The surface this binder covers is formed mostly by beta strands, with the two ends of the target chain and nearby loops at its edges. It mixes exposed hydrophobic side chains with polar groups available for hydrogen bonding. The target is a Ycf48/Hcf136-like domain-containing protein from Empedobacter, named for a photosystem II assembly factor, and the sequence used may be a single domain of it.

Target sequence: MSQIIQKGKELIRINPSNKNEIQYSVNNGENWNRRSLQSDDFSFLLDCGEELLAITKNGKQISYSKNNGENWHRRGVVNSSFNEFHNLTLNGSEILAITDKGLYYSRNKGENWNLRN

Starting sequence of the 76-residue helical minibinder: SLAKALRNMVSTLAEQELSEEELRKRARPIMEEVKKFPPEERRRIVENAKGNPELYRIMKEELKKFEREERRRRGQ

Structure prediction before any mutation:
Amino acid sequence: MSQIIQKGKELIRINPSNKNEIQYSVNNGENWNRRSLQSDDFSFLLDCGEELLAITKNGKQISYSKNNGENWHRRGVVNSSFNEFHNLTLNGSEILAITDKGLYYSRNKGENWNLRN
Amino acid sequence: SLAKALRNMVSTLAEQELSEEELRKRARPIMEEVKKFPPEERRRIVENAKGNPELYRIMKEELKKFEREERRRRGQ
Repeated sequence: MSQIIQKGKELIRINPSNKNEIQYSVNNGENWNRRSLQSDDFSFLLDCGEELLAITKNGKQISYSKNNGENWHRRGVVNSSFNEFHNLTLNGSEILAITDKGLYYSRNKGENWNLRN
Repeated sequence: SLAKALRNMVSTLAEQELSEEELRKRARPIMEEVKKFPPEERRRIVENAKGNPELYRIMKEELKKFEREERRRRGQ
């Protein structure tokens, strides 16, 4: 089961059969259409309100989209303390990430990450 | 709140198609934070794993182990 994000009347997901593709549905998930196809894989999506965040490049990168998954840009990468992002969630003004080295947080929308402990 | 964020994180992890080994690895950082909460809240967070029986078992076992150890420390 892949994640599904609701944005207004649309659903948005990573294509489960092609991790380079973002899809949308306007009929509650009955049909899925291509929104964008990227050179990098997606492994996770997070709805942050004004933008979407994603884990990209085999868990090495945080990317963002300001147009519901149509265009994506790099925001941050793994640092010297961990090698892979696994999951993201919102925690107020922070973002939490499960990584291969523990739970990390970002106070700048996924650009910089510190160990939570 | 951090508790809500952890519940959401557990729910998301429960929906992922992962091996038992991978579930254990990803649950460990979550459980380290969960352990800092009162017992009732710990259980509420772990309940969000119910949709994935294997994750639920992993997290419940870890919580039981922690609470047994916690009782020993207080008793000594």

All structures and effects on binding described here come from a structure prediction model, with no laboratory test behind them.

Initially, the binder's first helix lays Met9 against the target's Thr89, Leu96, Ile98 and Leu103, and Thr12 against the target's Phe44. The following loop makes hydrogen bonds, and the second helix covers target residues His86, Ile98, Gly102 and Leu103. Each mutant is built from and compared with the reference, the best design so far, beginning with this one. Mutations always refer to the binder.

The mutant L13V+R26L ranks worse. Val13, in the first helix, only grazes the target's Asn87, as leucine did, and now brushes Ile98 too. In the second helix, Leu26 keeps arginine's contact with the target's His86 and also reaches Ile98. The added hydrophobic contact brings no net benefit, and the contacts do not explain the decline.

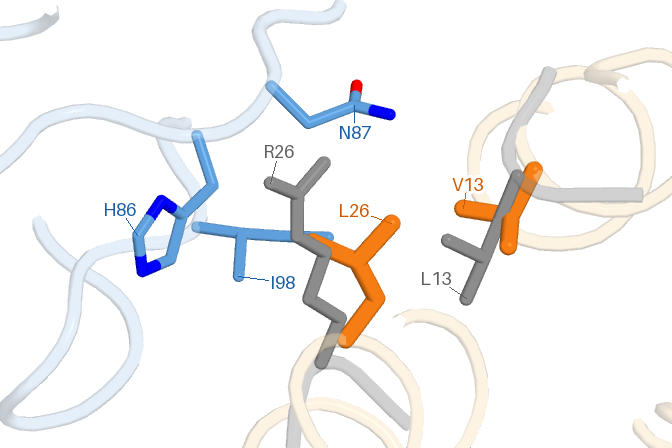
R26L and L13V near target residues His86, Asn87 and Ile98, with old side chains in gray, new ones in orange and the target's residues in blue. Only one of the repeated predictions is pictured each time, with dashes for its possible hydrogen bonds; the discussion ignores those that don't recur across predictions.

With R26V+P29N+I30V, all in the second helix, predicted affinity falls sharply. Val26 touches the target's His86 and Ile98, and Val30 stays on Ile98. Asn29 gives up proline's contact with the target's Leu103 and bonds to the backbone of Thr99. Elsewhere, the binder's Met9 and Gln16 gain contacts while its Leu2 leaves the target's Arg116. The helix may sit less well with these substitutions, though no single one can be blamed.

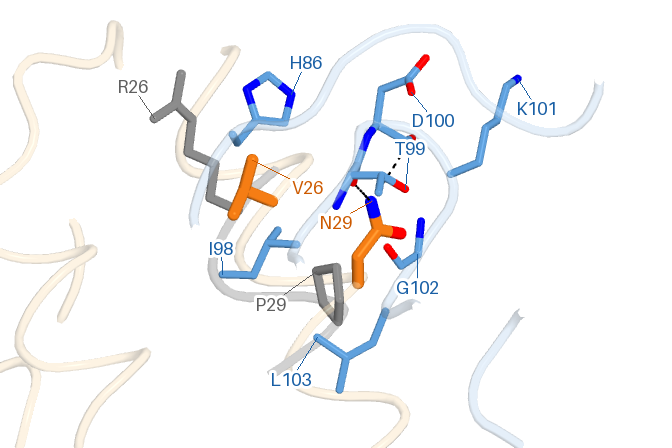
P29N and R26V beside the target's His86, Ile98, Thr99, Gly102 and Leu103.

Q16E+R26P+K64E ranks far worse, and the model cannot place the binder reliably. Glutamate replaces a loop glutamine that hydrogen-bonded to the target's Asn87, while Lys64, in the fourth helix, had no lasting contact to lose. Proline lacks a backbone NH and could distort the second helix where it faces the target's His86, but that is only an inference.

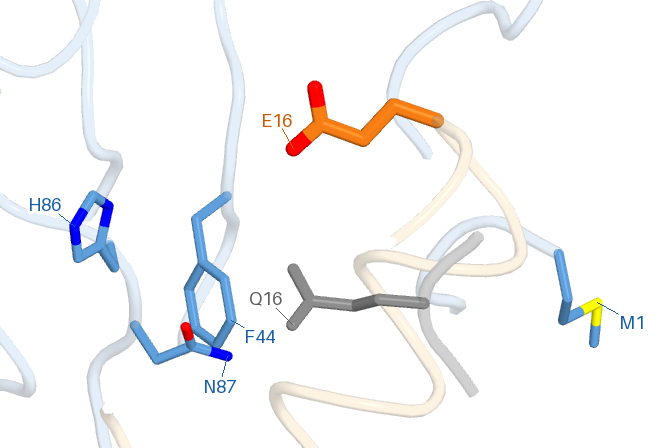
Q16E, with the mutant laid onto the earlier design's pose, near the target's Met1, Phe44, His86 and Asn87.

V10A+Q16L is predicted to bind more weakly. Position 10, in the first helix, makes no consistent target contact with either side chain. Leu16 loses glutamine's hydrogen bond and merely skims the target's Met1, Gln3 and Asn87, while the binder's Met9 picks up Ala97 of the target. Leucine seems to find little to hold here, although a change within the binder from V10A could also matter.

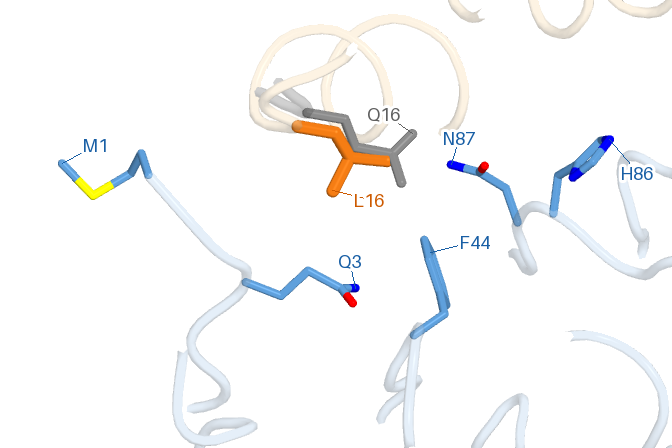
Q16L among target residues Met1, Gln3, Phe44 and Asn87.

For M9Q+Q16M, predicted affinity decreases steeply. Gln9 still lies against the target's Thr89 and Ile98 but no longer reaches Leu96 or Leu103, and Met16 finds no stable partner to replace the bond to Asn87. Glutamine is about as long as methionine, yet its amide is costly to bury among hydrophobic side chains. That makes position 9 a likely cause.

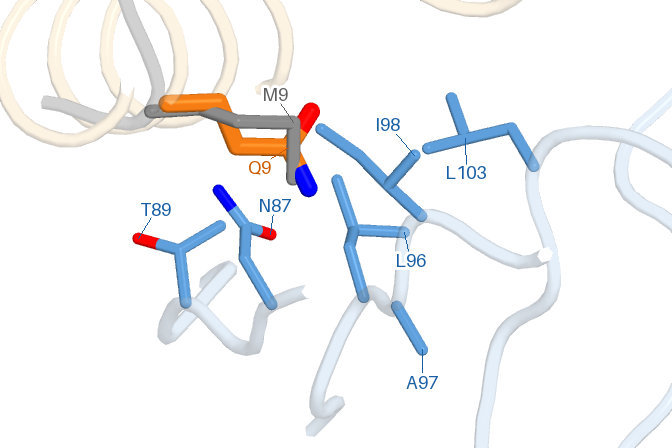
M9Q facing the target's Thr89, Leu96, Ile98 and Leu103.

Q16I+P29N is predicted to impair binding severely. Ile16 exchanges the hydrogen bond to the target's Asn87 for contact with Gln3 and Phe44. Asn29 bonds to the target's His86, abandoning Gly102 and Leu103, and the binder's Leu2 again loses Arg116. Both mutants containing P29N fare badly despite a new hydrogen bond, suggesting that proline's nonpolar ring suits this spot better.

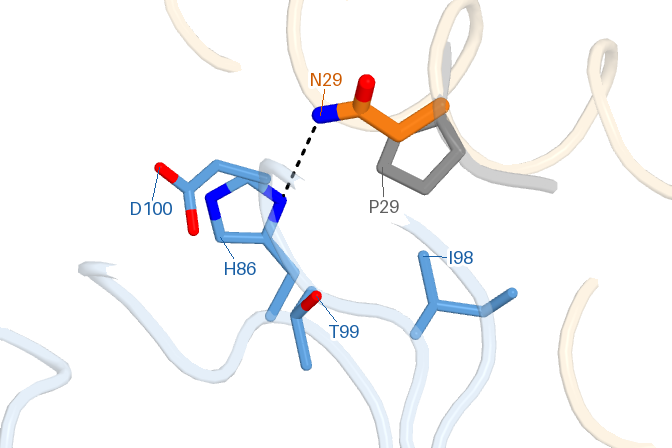
P29N, with the old binder laid onto the new pose, near the target's His86, Ile98, Thr99 and Asp100.

Predicted affinity drops a long way with A5M+E17K, and no dependable binding pose emerges. In the reference, the small Ala5 of the first helix rests against the target's Asn91, and Glu17 in the loop bonds to the backbone of the target's Met1. Methionine may crowd the first site, or a positive charge may be unwelcome near the target's amino terminus.

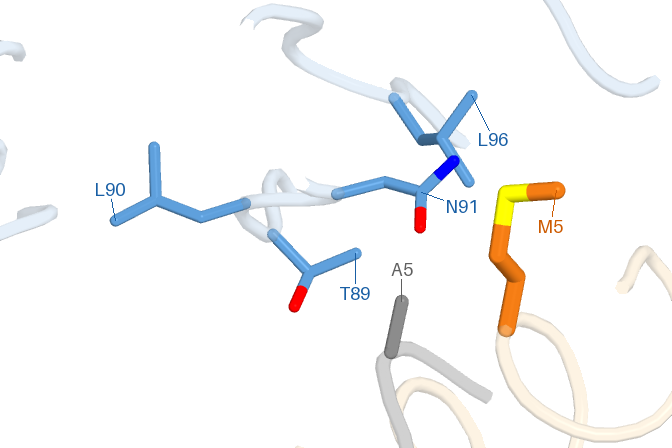
A5M next to target residues Thr89, Leu90, Asn91 and Leu96.

L2I+Q16M+R26H is predicted to bind more tightly. Ile2, at the start of the first helix, keeps the target's Arg116 and adds Leu103. Met16 settles against the target's Phe44, a good partner for its flexible, sulfur-containing chain, and His26 maintains contact with His86. The binder's Met9 gains a backbone hydrogen bond to the target's Asn87 and contacts with Asn87 and Leu88, though it leaves Leu103. Contacts from the binder's Ala5 to Asn91 and Pro29 to Gly102 also lapse.

The credit cannot be divided, but glutamine's hydrogen bond at position 16 is evidently dispensable, and the presence of Q16M here strengthens the case against M9Q. All three mutations carry forward into the new reference.

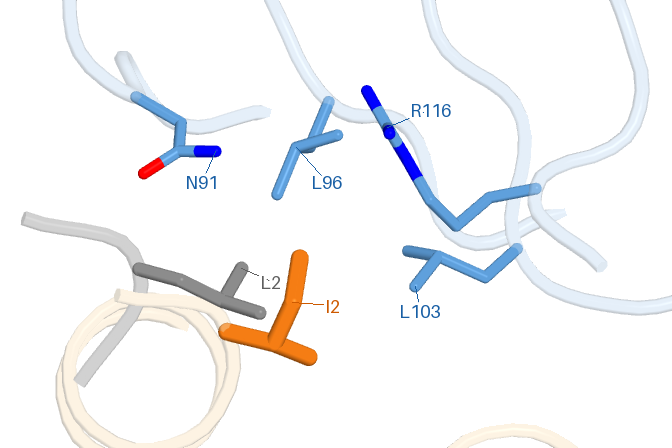
L2I near the target's Asn91, Leu96, Leu103 and Arg116.

L6G+H26F ranks much worse, leaving the binder's position uncertain. Leu6 had only a faint contact with the target's Ile98, but glycine removes its side chain and tends to destabilize a helix, here the one carrying Met9. Phenylalanine also removes the polar ring nitrogens that His26 offered beside the target's His86. Either change could be responsible.

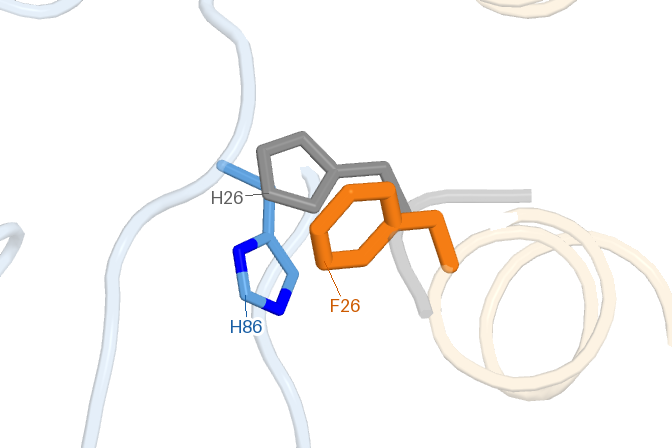
H26F alongside the target's His86.

With T12N+E17D, predicted affinity rises. Thr12 lay against the target's Gln3 and Phe44. Asn12 keeps Phe44 and forms hydrogen bonds to the target's Asn87 and the backbone of Leu88, plausibly because its amide can both donate and accept them. The shorter Asp17 gives up glutamate's packing against the target's Met1 and holds that residue backbone to backbone. The binder's Met9 also regains the target's Leu103. Asn12 looks the likelier source of the gain, though it is not tested alone. Both mutations join the reference.

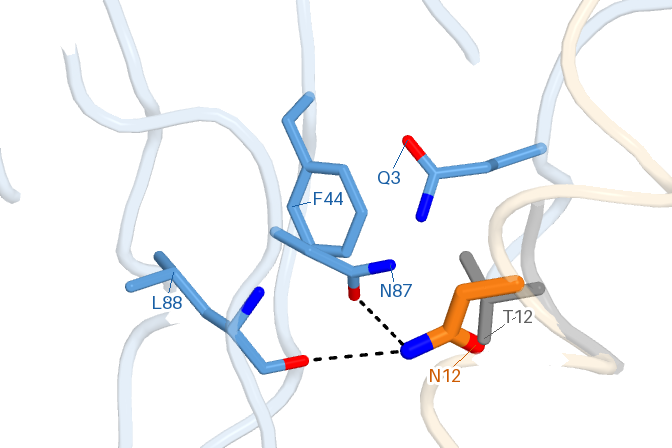
T12N with target residues Gln3, Phe44, Asn87 and Leu88.

I30L+E67N leaves predicted affinity essentially unchanged. Leu30 meets the target's Ile98 as isoleucine did, and position 67, in the fourth helix, stays clear of the target. The binder's Pro29 gains the target's Asp100 while its Lys25 loses His86. Either hydrophobic isomer appears acceptable at position 30, and the reference stays as it is.

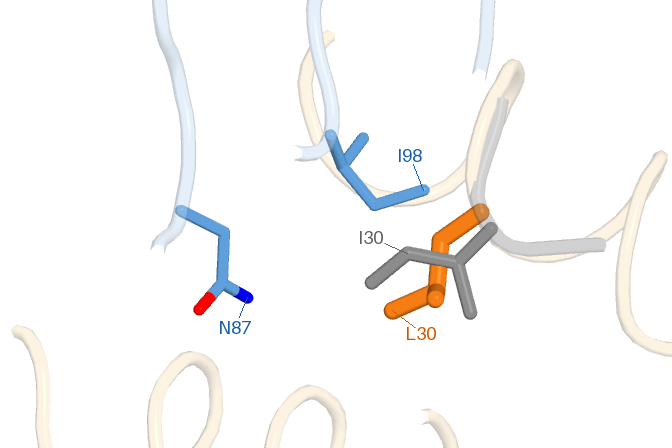
I30L near the target's Asn87 and Ile98.

M9L+P29D+E33R is predicted to bind far more weakly. Met9 spanned the target's Asn87, Leu88, Thr89, Leu96, Ala97, Ile98 and Leu103. The shorter, branched Leu9 retains only Asn87, Thr89 and Ile98, and the backbone hydrogen bond disappears. Asp29 loses proline's contact with the target's Ile98, while Arg33 stays on Leu103. The binder's Ala5 takes over from its Ser1 at the target's Asn91, and its Lys25 loses a salt bridge to Glu84. Hydrophobicity alone may be insufficient at position 9, although the charge changes could contribute.

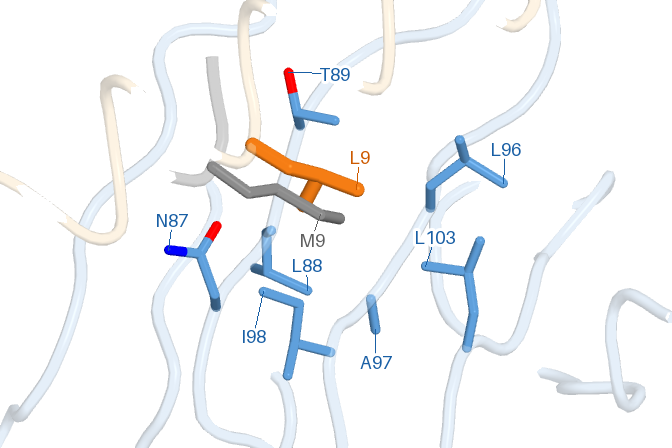
M9L over target residues Asn87, Leu88, Thr89, Leu96, Ala97, Ile98 and Leu103.

N12L+D17Q brings a large decrease in predicted affinity. Leucine is close to asparagine in size, but its side chain cannot hydrogen-bond, and Leu12 sits only loosely by the target's Gln3, Phe44 and Leu88. The binder's Met9 loses its bond to Asn87 and its contact with Leu103. Since Gln17 actually adds interactions with the target's Met1, the missing amide at position 12 is the more probable cause.

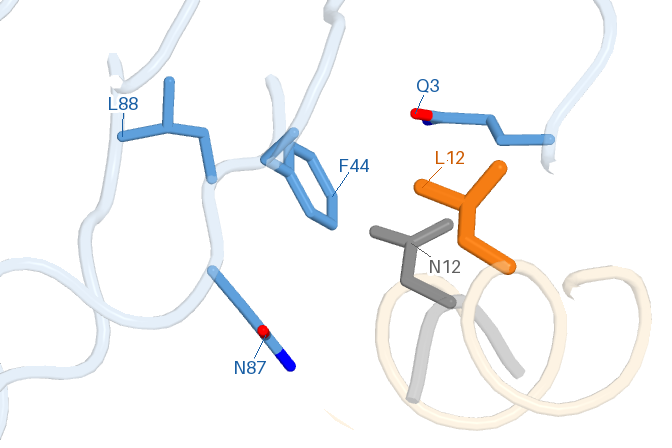
N12L beside the target's Gln3, Phe44, Asn87 and Leu88.

I2V+A5V+N8R, all in the first helix, ranks far worse. The shorter Val2 keeps the target's Leu103 but loses Arg116. Val5 presses on the target's Asn91 and Leu96, and Arg8 on Thr89, where the old residues made only light contact. Meanwhile the binder's Ser1, His26 and Glu33 lose the target's Asn91, His86 and Leu103, respectively, and Pro29 moves onto His86. Added bulk may be disturbing the fit of both helices.

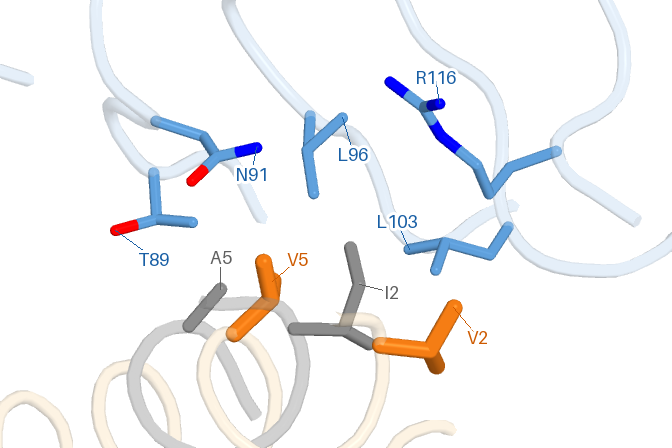
I2V and A5V near target residues Thr89, Asn91, Leu96, Leu103 and Arg116.

Predicted affinity also falls heavily for S1L+A5N. At the binder's tip, Leu1 trades the backbone hydrogen bond to the target's Asn91 for contact with Leu103. Asn5 brings a polar amide against the target's Leu96, and the binder's Met9 loses Leu88. Methionine, valine and asparagine at position 5 all accompany large losses, hinting that space is tight, though each comes with other mutations.

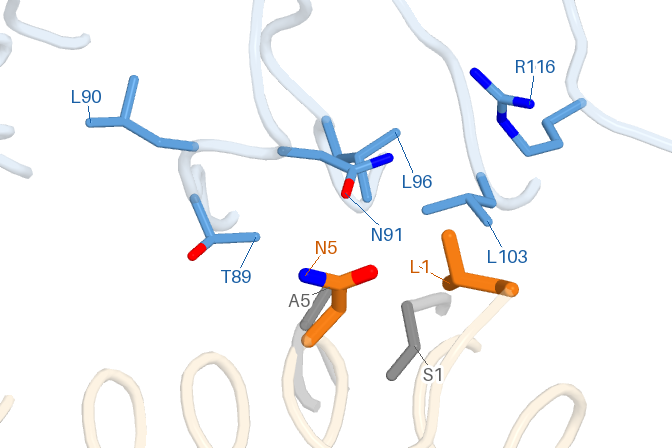
A5N and S1L near the target's Thr89, Asn91, Leu96 and Leu103.

E15V+E33D+K36R is predicted to impair binding. Val15, late in the first helix, meets the target's Met1 and Gln3 more firmly than glutamate did. In the second helix, Asp33 remains on the target's Leu103, and Arg36, like lysine, just brushes Asn117. The contacts offer no clear explanation, though valine and aspartate both favor helices less than glutamate does.

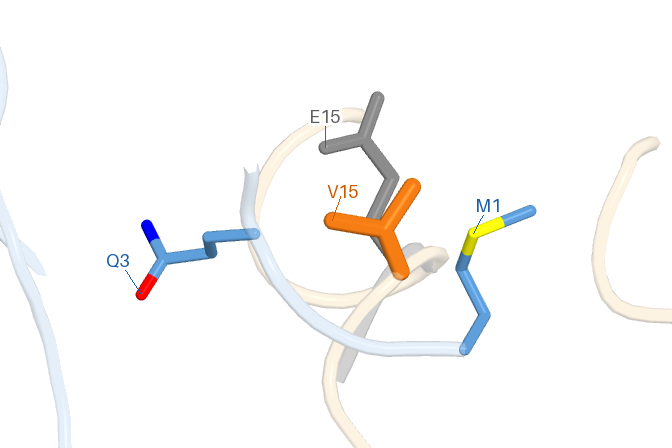
E15V next to the target's Met1 and Gln3.

With N12D+L13Y+D17I, predicted affinity decreases greatly. The pose shifts, and Asp12 keeps none of asparagine's interactions with the target's Phe44, Asn87 and Leu88. Tyr13 now bonds to Asn87, while Ile17 loses the backbone bond to the target's Met1. The binder's Met9 loses its own bond to Asn87, along with Leu88 and Leu96. Aspartate is charged and lacks the amide's donor group, which may explain the loss, but the bulky tyrosine could also displace the helix.

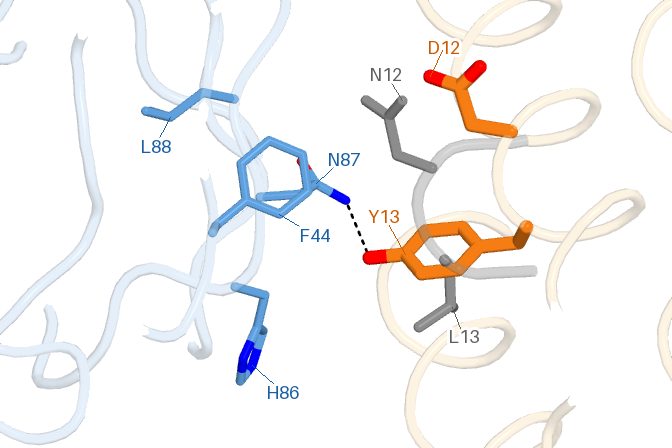
N12D and L13Y near target residues Phe44, His86, Asn87 and Leu88.

The best design overall is therefore L2I+T12N+Q16M+E17D+R26H, which ranks better than the start and has a confidently predicted interface.

Final sequence: SIAKALRNMVSNLAEMDLSEEELRKHARPIMEEVKKFPPEERRRIVENAKGNPELYRIMKEELKKFEREERRRRGQ

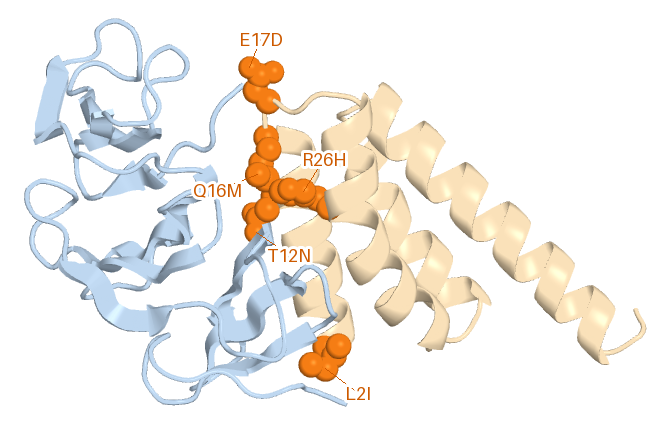
The whole final complex, with the target in pale blue, the binder in pale orange and side chains that differ from the start as orange spheres.

For this target, the predictions favor an interface centered on binder positions 9 and 12. Position 9 suits methionine, long, unbranched and nonpolar enough to reach from the target's Asn87 across Leu96, Ile98 and Leu103. Position 12 suits asparagine, whose neutral amide bonds to the target's Asn87 and Leu88 backbone while lying against Phe44.

Around this center, the favored binder has isoleucine at position 2 against the target's Leu103 and Arg116, methionine at 16 against Phe44, and histidine at 26 against His86. Its Ser1 and Asp17 make backbone hydrogen bonds to the target's Asn91 and Met1. Along the second helix, Lys25 pairs with the target's Glu84, Glu33 lies against Leu103, and Pro29 covers Ile98 together with isoleucine or leucine at 30.

The predictions argue against glutamine or leucine at binder position 9, leucine or aspartate at 12, anything larger than alanine at 5, polar replacements for Pro29, and new glycines or prolines within the contacting helices. These preferences are inferred from combined mutations, so each is tentative. Extra contacts at the rim often come with lower predicted affinity, so favor changes that preserve the packing of Met9 and the hydrogen bonds of Asn12.